Engineer: The target is a bacterial nucleotidyltransferase domain-containing protein: MESENKNLLKLKELVTGFLKDEKVTILVFGSRARKENLPFSDVDIGIMPHNGFSDIKLALLREKIEDSSIPYKVDIVNLAEVSQGFRKEVLKDAVIWKD

The starting nanobody, numbered sequentially, is: QVQLVESGGGLVQAGGSLRLSCAASGRTSGISSMGWFRQAPGKEREFVAVVSWSSGITDYAHSVKGRFTISRDNAKNTVYLQMNSLKPEDTAVYYCAVVLRERGGILYLYWGQGTQVTVSS

In silico complex, binder last:
């Protein structure tokens, strides 16, 4: 069941639009993916590149979100550069925004 | 805070070469990648090149691929940009950028002050 949050949809559109030409999977993880979040909880976004990919575009995306009207603190993580254990944990409950 | 010091800019004739350097100092633990952007007068800052710190994987803007080479020296926290076959269109302020991975895996972007590159015909 979709609980429509206009701010979350705005965030999804900004993130997927920014990365539209990149060969990456975009997902949400953490408390929001598990539906355990509070209304003002951070949004944890994971990026899984399909091939070589630089964090610099993700750091730029974070700045763009910070400069926007989106009211969440947003954490962006490159899942290709985290530990195997963390990646496995993230993928258990992740919600896919772009594949 | 991290500090970035660019060097190597200057005036060069078309067809010539320059090598830019950027050393990161201060708080440098957690470097994820380093790279170069440039900004010509009246234009937005554009991506030029980047290297991943751990893997060494590189990426380039299409306009510079084959002419520019990015490299790194992890021991010196330094990134280099070798620019060959320079064109007047490459004239810009070149900015070093560093991505630091901080607590929780969060990525932060920091910028240098920029170094001018001018390519004359």
């Amino acid at each position: 069941m979709e609980s429509e949050n206009k701010n979350l949809l705005k965030l999804k559109e900004l993130v997927t639009g920014f990365l539209k030409d990149e060969k990456v999977t975009i997902l949400v993880f953490g408390s929001r993916a598990r539906k355990e979040n509070l209304p003002f909880s951070d949004v944890d976004i994971g990026i899984m590149p399909h091939n070589g990919f630089s964090d610099i575009k993700l750091a730029l995306l974070r700045e763009k979100i910070e400069d926007s009207s989106i009211p969440y603190k947003v954490d962006i993580v490159n899942l290709a550069e985290v530990s195997q254990g963390f990646r496995k944990e993230v993928l258990k409950d992740a919600v896919i925004w772009k594949d | 805070q991290v500090q970035l010091v660019e060097s190597g800019g200057g005036l060069v004739q078309a067809g010539g070469s320059l090598r830019l350097s950027c050393a990161a100092s201060g708080r440098t633990s957690g470097i994820s990648s380093m790279g170069w952007f440039r900004q010509a007068p009246g234009k937005e800052r554009e991506f030029v090149a980047v290297v991943s710190w751990s893997s060494g994987i590189t990426d380039y803007a299409h306009s510079v691929k084959g002419r520019f080479t990015i490299s790194r020296d992890n021991a010196k926290n330094t990134v280099y940009l070798q620019m060959n076959s320079l064109k007047p269109e490459d004239t810009a302020v070149y900015y070093c950028a560093v991505v630091l991975r901080e607590r929780g895996g969060i990525l932060y972007l920091y910028w240098g002050q920029g170094t001018q590159v001018t390519v004359s015909s």

Analyst: Every structure and binding effect here is computed, not measured.

Engineer: The first trial is S33F/I106Y/L109R, in CDR1 and CDR3. The starting binder has no reliable pose to supply contacts. Is this predicted to be harmful or helpful?

Analyst: Harmful. The variant also lacks a reliable pose, so contacts offer no explanation. The starting design remains the baseline.

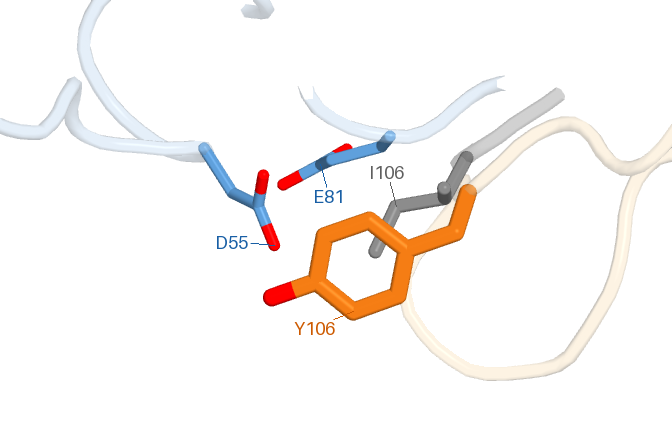
I106Y near target Asp55 and Glu81, with the old binder laid onto the new pose, the old side chain gray, the new orange and target residues blue. Here and below, any dashes link polar atoms that lie close in one sampled model; some don't hold up in repeat predictions, and the text doesn't count them.

Engineer: Tell me plainly whether I106Q alone, from that same unplaced start, helps or harms predicted binding.

Analyst: It helps, and becomes the baseline. A pose emerges in which Gln106 lies against target Arg62, Asp75 and Ile76, hydrogen-bonding to Arg62 and the Ile76 backbone. Its amide probably suits this polar spot between helix and strand.

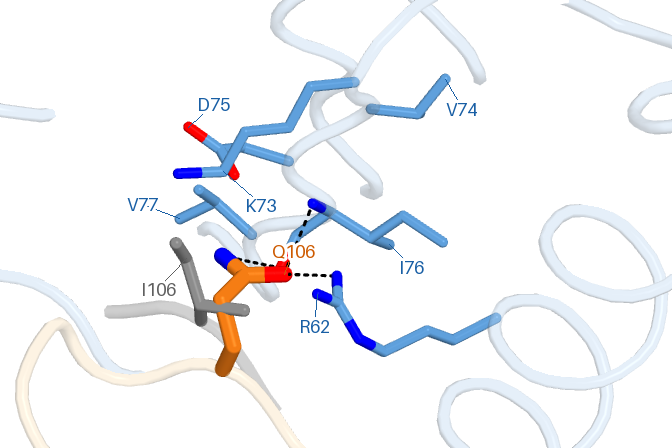
I106Q with target Arg62, Asp75 and Ile76.

Engineer: Binder Leu107, in CDR3, rests on target Asp55 and Leu58. Is L107Y worth pursuing for predicted binding?

Analyst: Not for binding; it's about unchanged, so leucine stays. Tyrosine keeps both contacts and adds target Ala59, so the ring apparently fits without offering much.

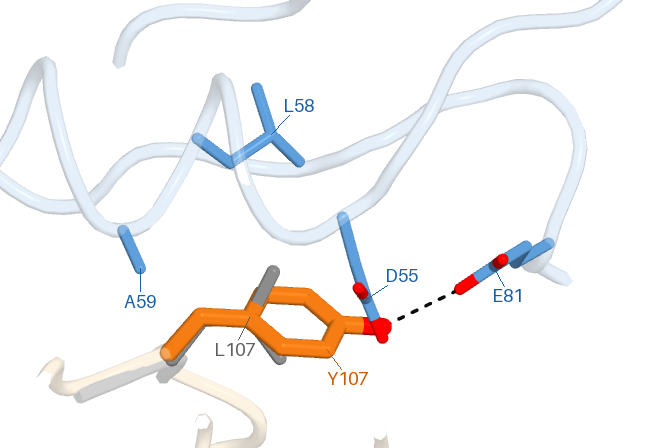
L107Y with target Asp55, Leu58 and Ala59.

Engineer: Binder Leu109, also in CDR3, sits against target Ile56, Ala59 and Leu60. Is L109Y modelled as harmful or helpful?

Analyst: Very harmful. The pose becomes uncertain, perhaps because this hydrophobic helix face cannot accommodate a long aromatic side chain.

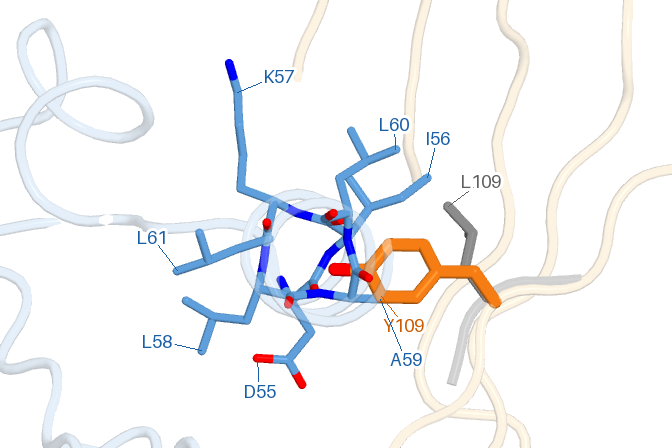
L109Y laid onto the earlier pose, with target Ile56, Ala59 and Leu60.

Engineer: Next is S33Y/L107I/Y108R. Binder Ser33 grazes target Asp55 and Ile56, Leu107 meets Asp55 and Leu58, and Tyr108 leans on and hydrogen-bonds to Arg62. Does the prediction say it helps or harms?

Analyst: It harms greatly, leaving no dependable pose. Arginine facing target Arg62 could be repelled, but the three substitutions can't be separated.

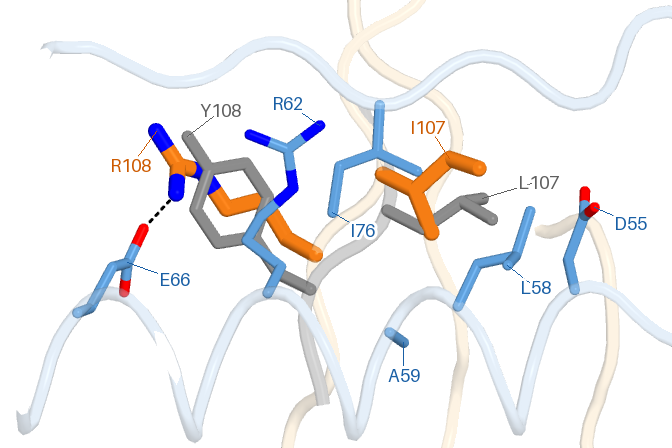
L107I and Y108R with target Asp55, Leu58 and Arg62.

Engineer: Binder Val99, in CDR3, contacts target Ile56 and Ala59, while Gln106 bonds to Arg62 and Ile76. Is V99T/Q106Y worth pursuing?

Analyst: No, predicted binding is far worse and the pose is unresolved. Threonine brings polarity to a hydrophobic contact and tyrosine removes the amide; either could matter.

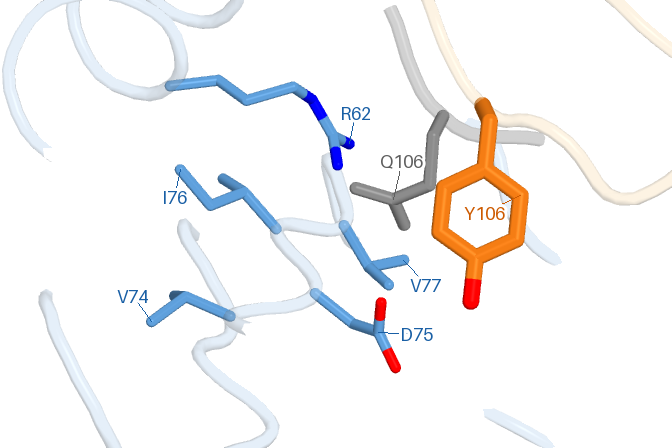
Q106Y with target Arg62, Asp75 and Ile76.

Engineer: Y108H changes only the binder tyrosine that lies against and bonds to target Arg62. Is it expected to be harmful or helpful?

Analyst: Harmful, with no trustworthy pose. Histidine's smaller ring may offer too little surface to the arginine.

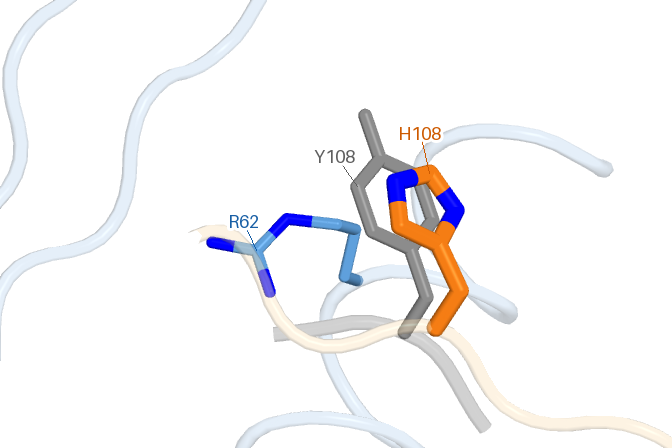
Y108H with target Arg62.

Engineer: Tell me plainly whether Y108L, at that same Arg62 contact, helps or harms modelled binding.

Analyst: It harms, and the placement is again uncertain. Hydrophobicity alone seems insufficient; a broad aromatic face probably suits arginine's flat, charged end better.

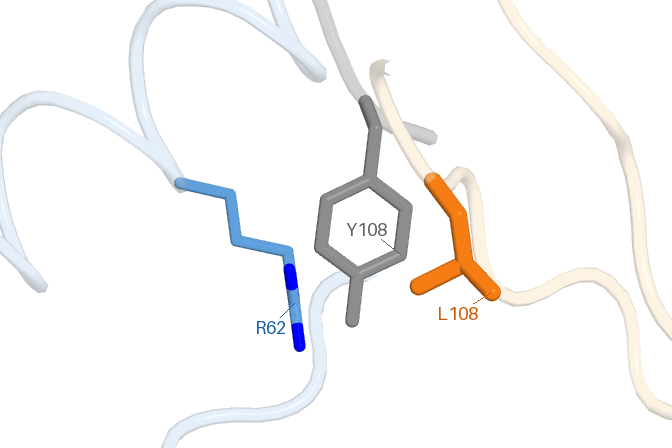
Y108L with target Arg62.

Engineer: Is V99L/Y108Q/L109I worth pursuing? Binder Val99 and Leu109 share target Ile56 and Ala59, Leu109 also reaches Leu60, and Tyr108 holds Arg62.

Analyst: No, it is predicted to bind far worse, without a settled pose. Losing the ring at 108 is a plausible cause, though this trial doesn't isolate it.

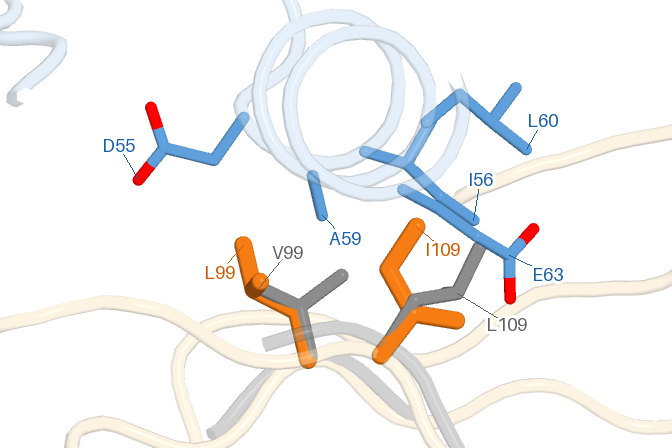
L109I and V99L laid onto the earlier pose, with target Ile56, Ala59 and Leu60.

Engineer: Binder Ser32, in CDR1, hydrogen-bonds to target Asp55, and Leu109 covers Ile56, Ala59 and Leu60. Is S32I/L109A computed to be harmful or helpful?

Analyst: Very harmful, and no reliable pose remains. Isoleucine lacks serine's hydroxyl and alanine covers less hydrophobic surface, so both may contribute.

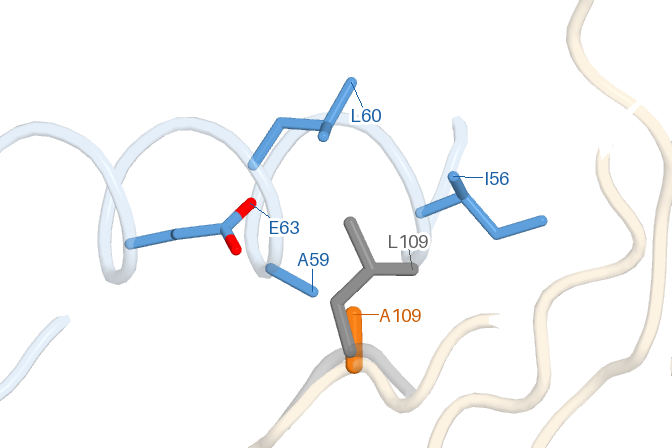
L109A with target Ile56, Ala59 and Leu60.

Engineer: Now L109I alone, replacing the leucine on target Ile56, Ala59 and Leu60. Does it help or harm in the prediction?

Analyst: It helps greatly and becomes the baseline. Ile109 keeps all three contacts and adds target Glu63. Branching nearer the backbone probably fits this helix face better. The earlier loss with V99L/Y108Q/L109I thus points to the other two substitutions.

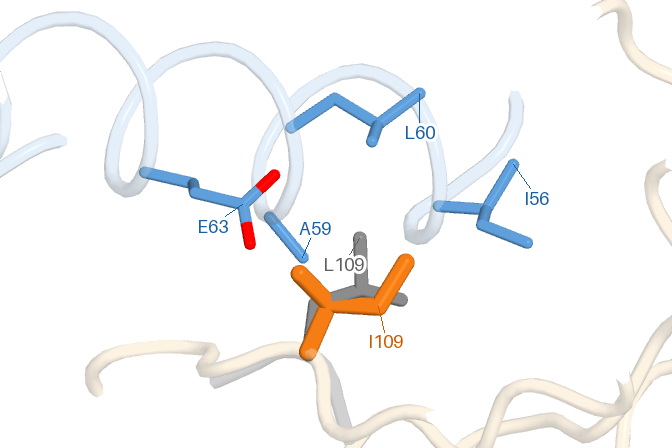
L109I with target Ile56, Ala59, Leu60 and Glu63.

Engineer: Binder Leu107 now touches target Asp55, Leu58 and Ala59, and its backbone bonds to Arg62. Is L107Y worth pursuing on this baseline?

Analyst: Not for binding; the prediction hardly moves, so leucine stays. Tyrosine preserves those contacts and adds a hydrogen bond to target Glu81, which may merely replace bonds to water.

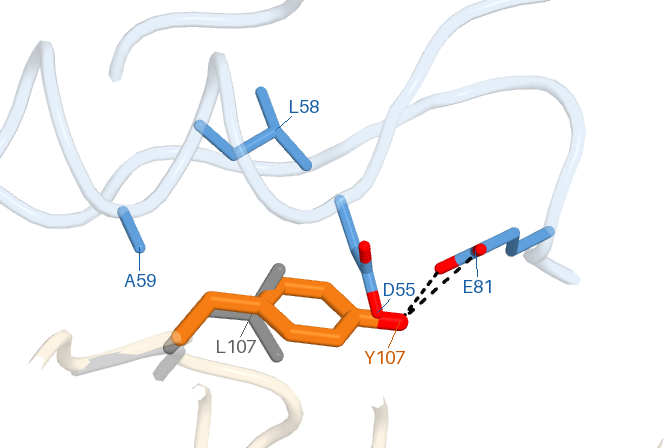
L107Y with target Asp55, Leu58, Ala59 and Glu81.

Engineer: Binder Arg101, in CDR3, forms salt bridges with target Asp55 and Glu81. Is R101Y predicted to be harmful or helpful?

Analyst: Harmful. Tyrosine manages only a hydrogen bond to Asp55. The acidic pair probably favors a positive partner.

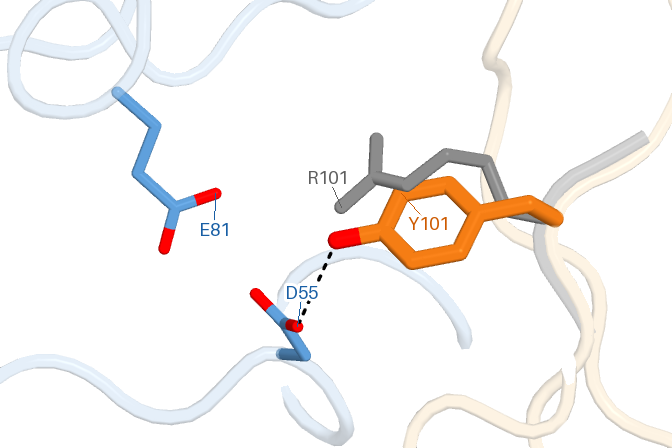
R101Y with target Asp55 and Glu81.

Engineer: Next is E102R/G104V/L107Y, all in CDR3. Binder Glu102 and Gly104 make no lasting contact, and Leu107 meets target Asp55, Leu58, Ala59 and Arg62. Tell me plainly whether modelled binding is helped or harmed.

Analyst: Helped, and all three enter the baseline. Val104 settles against target Glu81 and Val82, Tyr107 touches and bonds to Glu81, and Arg102 stays unengaged. Binder Gly105 gains backbone bonds to target Asn78 and Glu81, although binder Arg45 loses its salt bridge to target Glu63 and Gln106 loses some packing. Since L107Y alone is neutral, valine is a plausible contributor, but it isn't isolated.

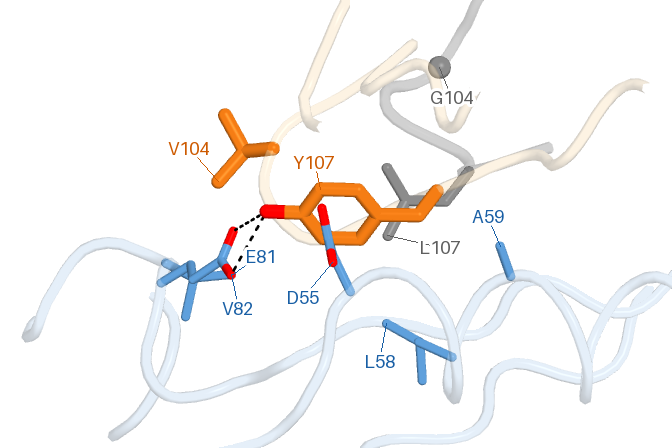
L107Y and G104V with target Leu58, Glu81 and Val82.

Engineer: Binder Gly105 bonds through its backbone to target Glu81 and the Asn78 backbone. Is G105S worth pursuing?

Analyst: No, expected binding is worse. Both bonds vanish, and serine only brushes the target around Asn78 and Glu81. This close approach probably needs glycine's small size or flexibility.

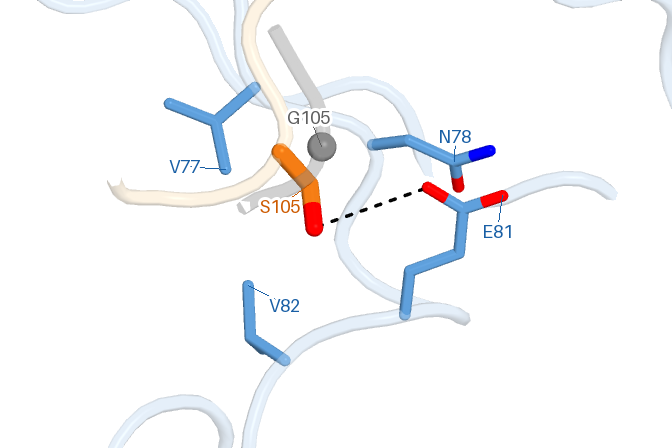
G105S with target Val77, Asn78, Glu81 and Val82.

Engineer: Consider V104G/Q106I/Y107L. Binder Val104 touches target Glu81 and Val82, Gln106 touches Val77 and bonds to Arg62, and Tyr107 spans Asp55 to Glu81. Is it predicted to be harmful or helpful?

Analyst: Very harmful. Gly104 just skims target Val77, Ile106 touches only Asp75, and Leu107 loses the bonds to Arg62 and Glu81 while gaining a backbone bond to Ile76. Binder Gly105 loses both its bonds too. Salt bridges gained elsewhere apparently can't compensate, and no single substitution can be blamed.

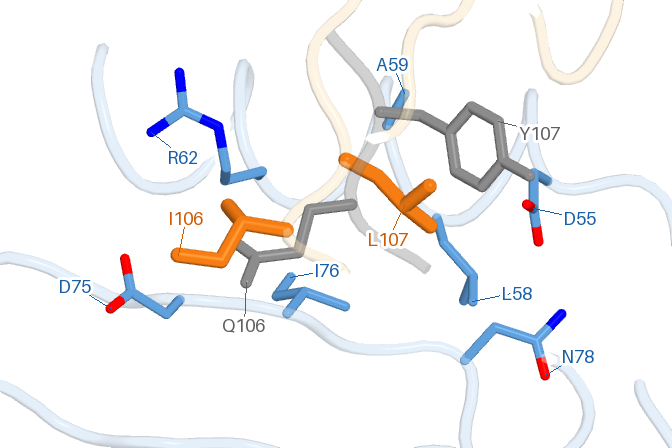
Y107L and Q106I with target Leu58, Arg62, Asp75 and Ile76.

Engineer: Binder Ser33 now hydrogen-bonds to target Asp55. Does S33D help or harm computed binding?

Analyst: Neither, really, so serine stays. Aspartate puts a like charge beside Asp55, but binder Arg45 regains its salt bridge with target Glu63, which may offset that.

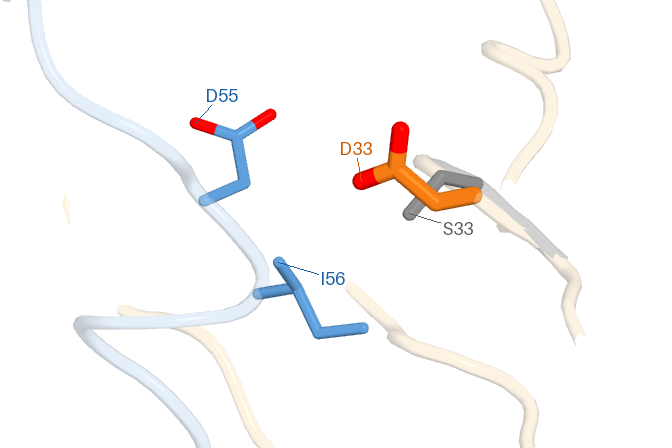
S33D with target Asp55 and Ile56.

Engineer: Is V104R worth pursuing, with the binder's valine lying against target Glu81 and Val82?

Analyst: No, it is predicted to bind worse. Arginine reaches target Phe86 instead of pairing with Glu81, and the Gly105 bond to Glu81 and Gln106 bond to Arg62 disappear. The long side chain may displace the loop.

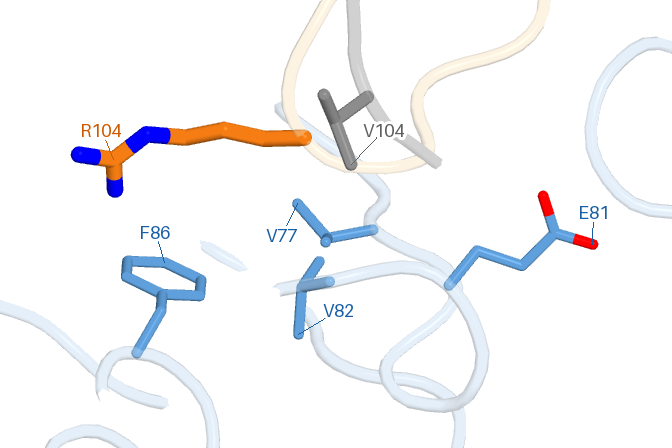
V104R with target Glu81, Val82 and Phe86.

Engineer: Binder Ile57, in CDR2, has no persistent contact, while Tyr108 rests on and bonds to target Arg62. Is I57S/Y108W modelled as harmful or helpful?

Analyst: Helpful, and both enter the baseline. Trp108 lies against Arg62 without the hydrogen bond, Ser57 stays off the target, and Val104 no longer touches Glu81. The broader ring may suit arginine better, though I57S could contribute indirectly.

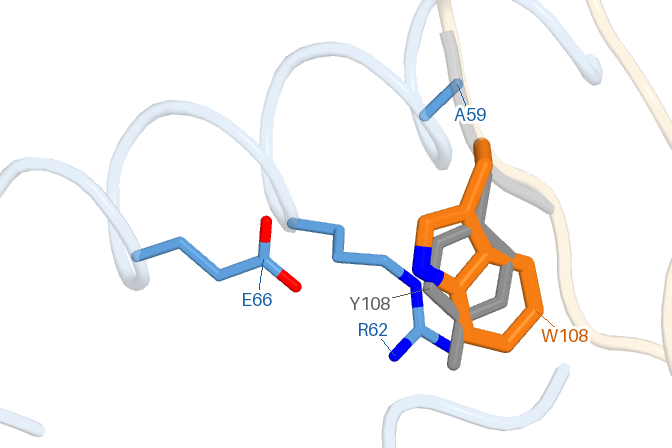
Y108W with target Ala59, Arg62 and Glu66.

Engineer: Which design is best overall?

Analyst: That one, carrying I57S/E102R/G104V/I106Q/L107Y/Y108W/L109I. It has a confident modelled interface and is predicted to bind far better than the start: QVQLVESGGGLVQAGGSLRLSCAASGRTSGISSMGWFRQAPGKEREFVAVVSWSSGSTDYAHSVKGRFTISRDNAKNTVYLQMNSLKPEDTAVYYCAVVLRRRVGQYWIYWGQGTQVTVSS

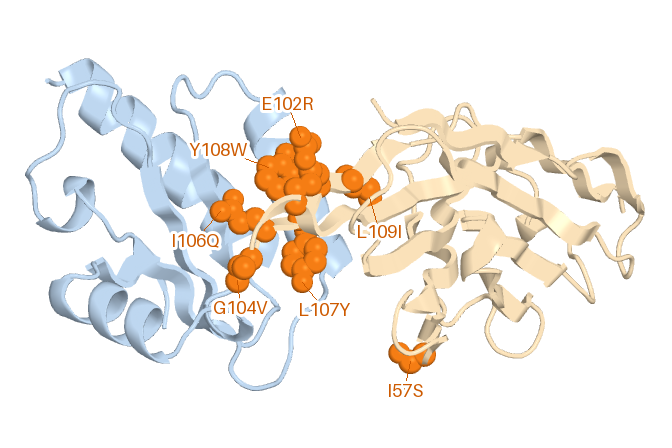
The final complex, with the target pale blue, the binder pale orange and side chains differing from the start as orange spheres.

Engineer: What does this target want from a binder?

Analyst: The predictions favor hydrophobic cover for the target's helix face at Ile56, Ala59 and Leu60, supplied by binder Ile109 and Val99, with framework Phe37 and Trp111 and CDR2 Val50 alongside. Target Arg62 favors a large aromatic at binder position 108 and glutamine's amide at 106.

The target's acidic Asp55 and Glu81 are met by binder Arg101, which bridges to Glu81, and by hydrogen bonds from Ser32, Ser33 and Tyr107, though leucine at 107 and aspartate at 33 do about as well. Near target Asn78 and Val82, the predictions favor glycine at binder position 105 and compact valine at 104.

They argue against tyrosine at binder position 109 or 101, histidine or leucine at 108, serine at 105 and arginine at 104.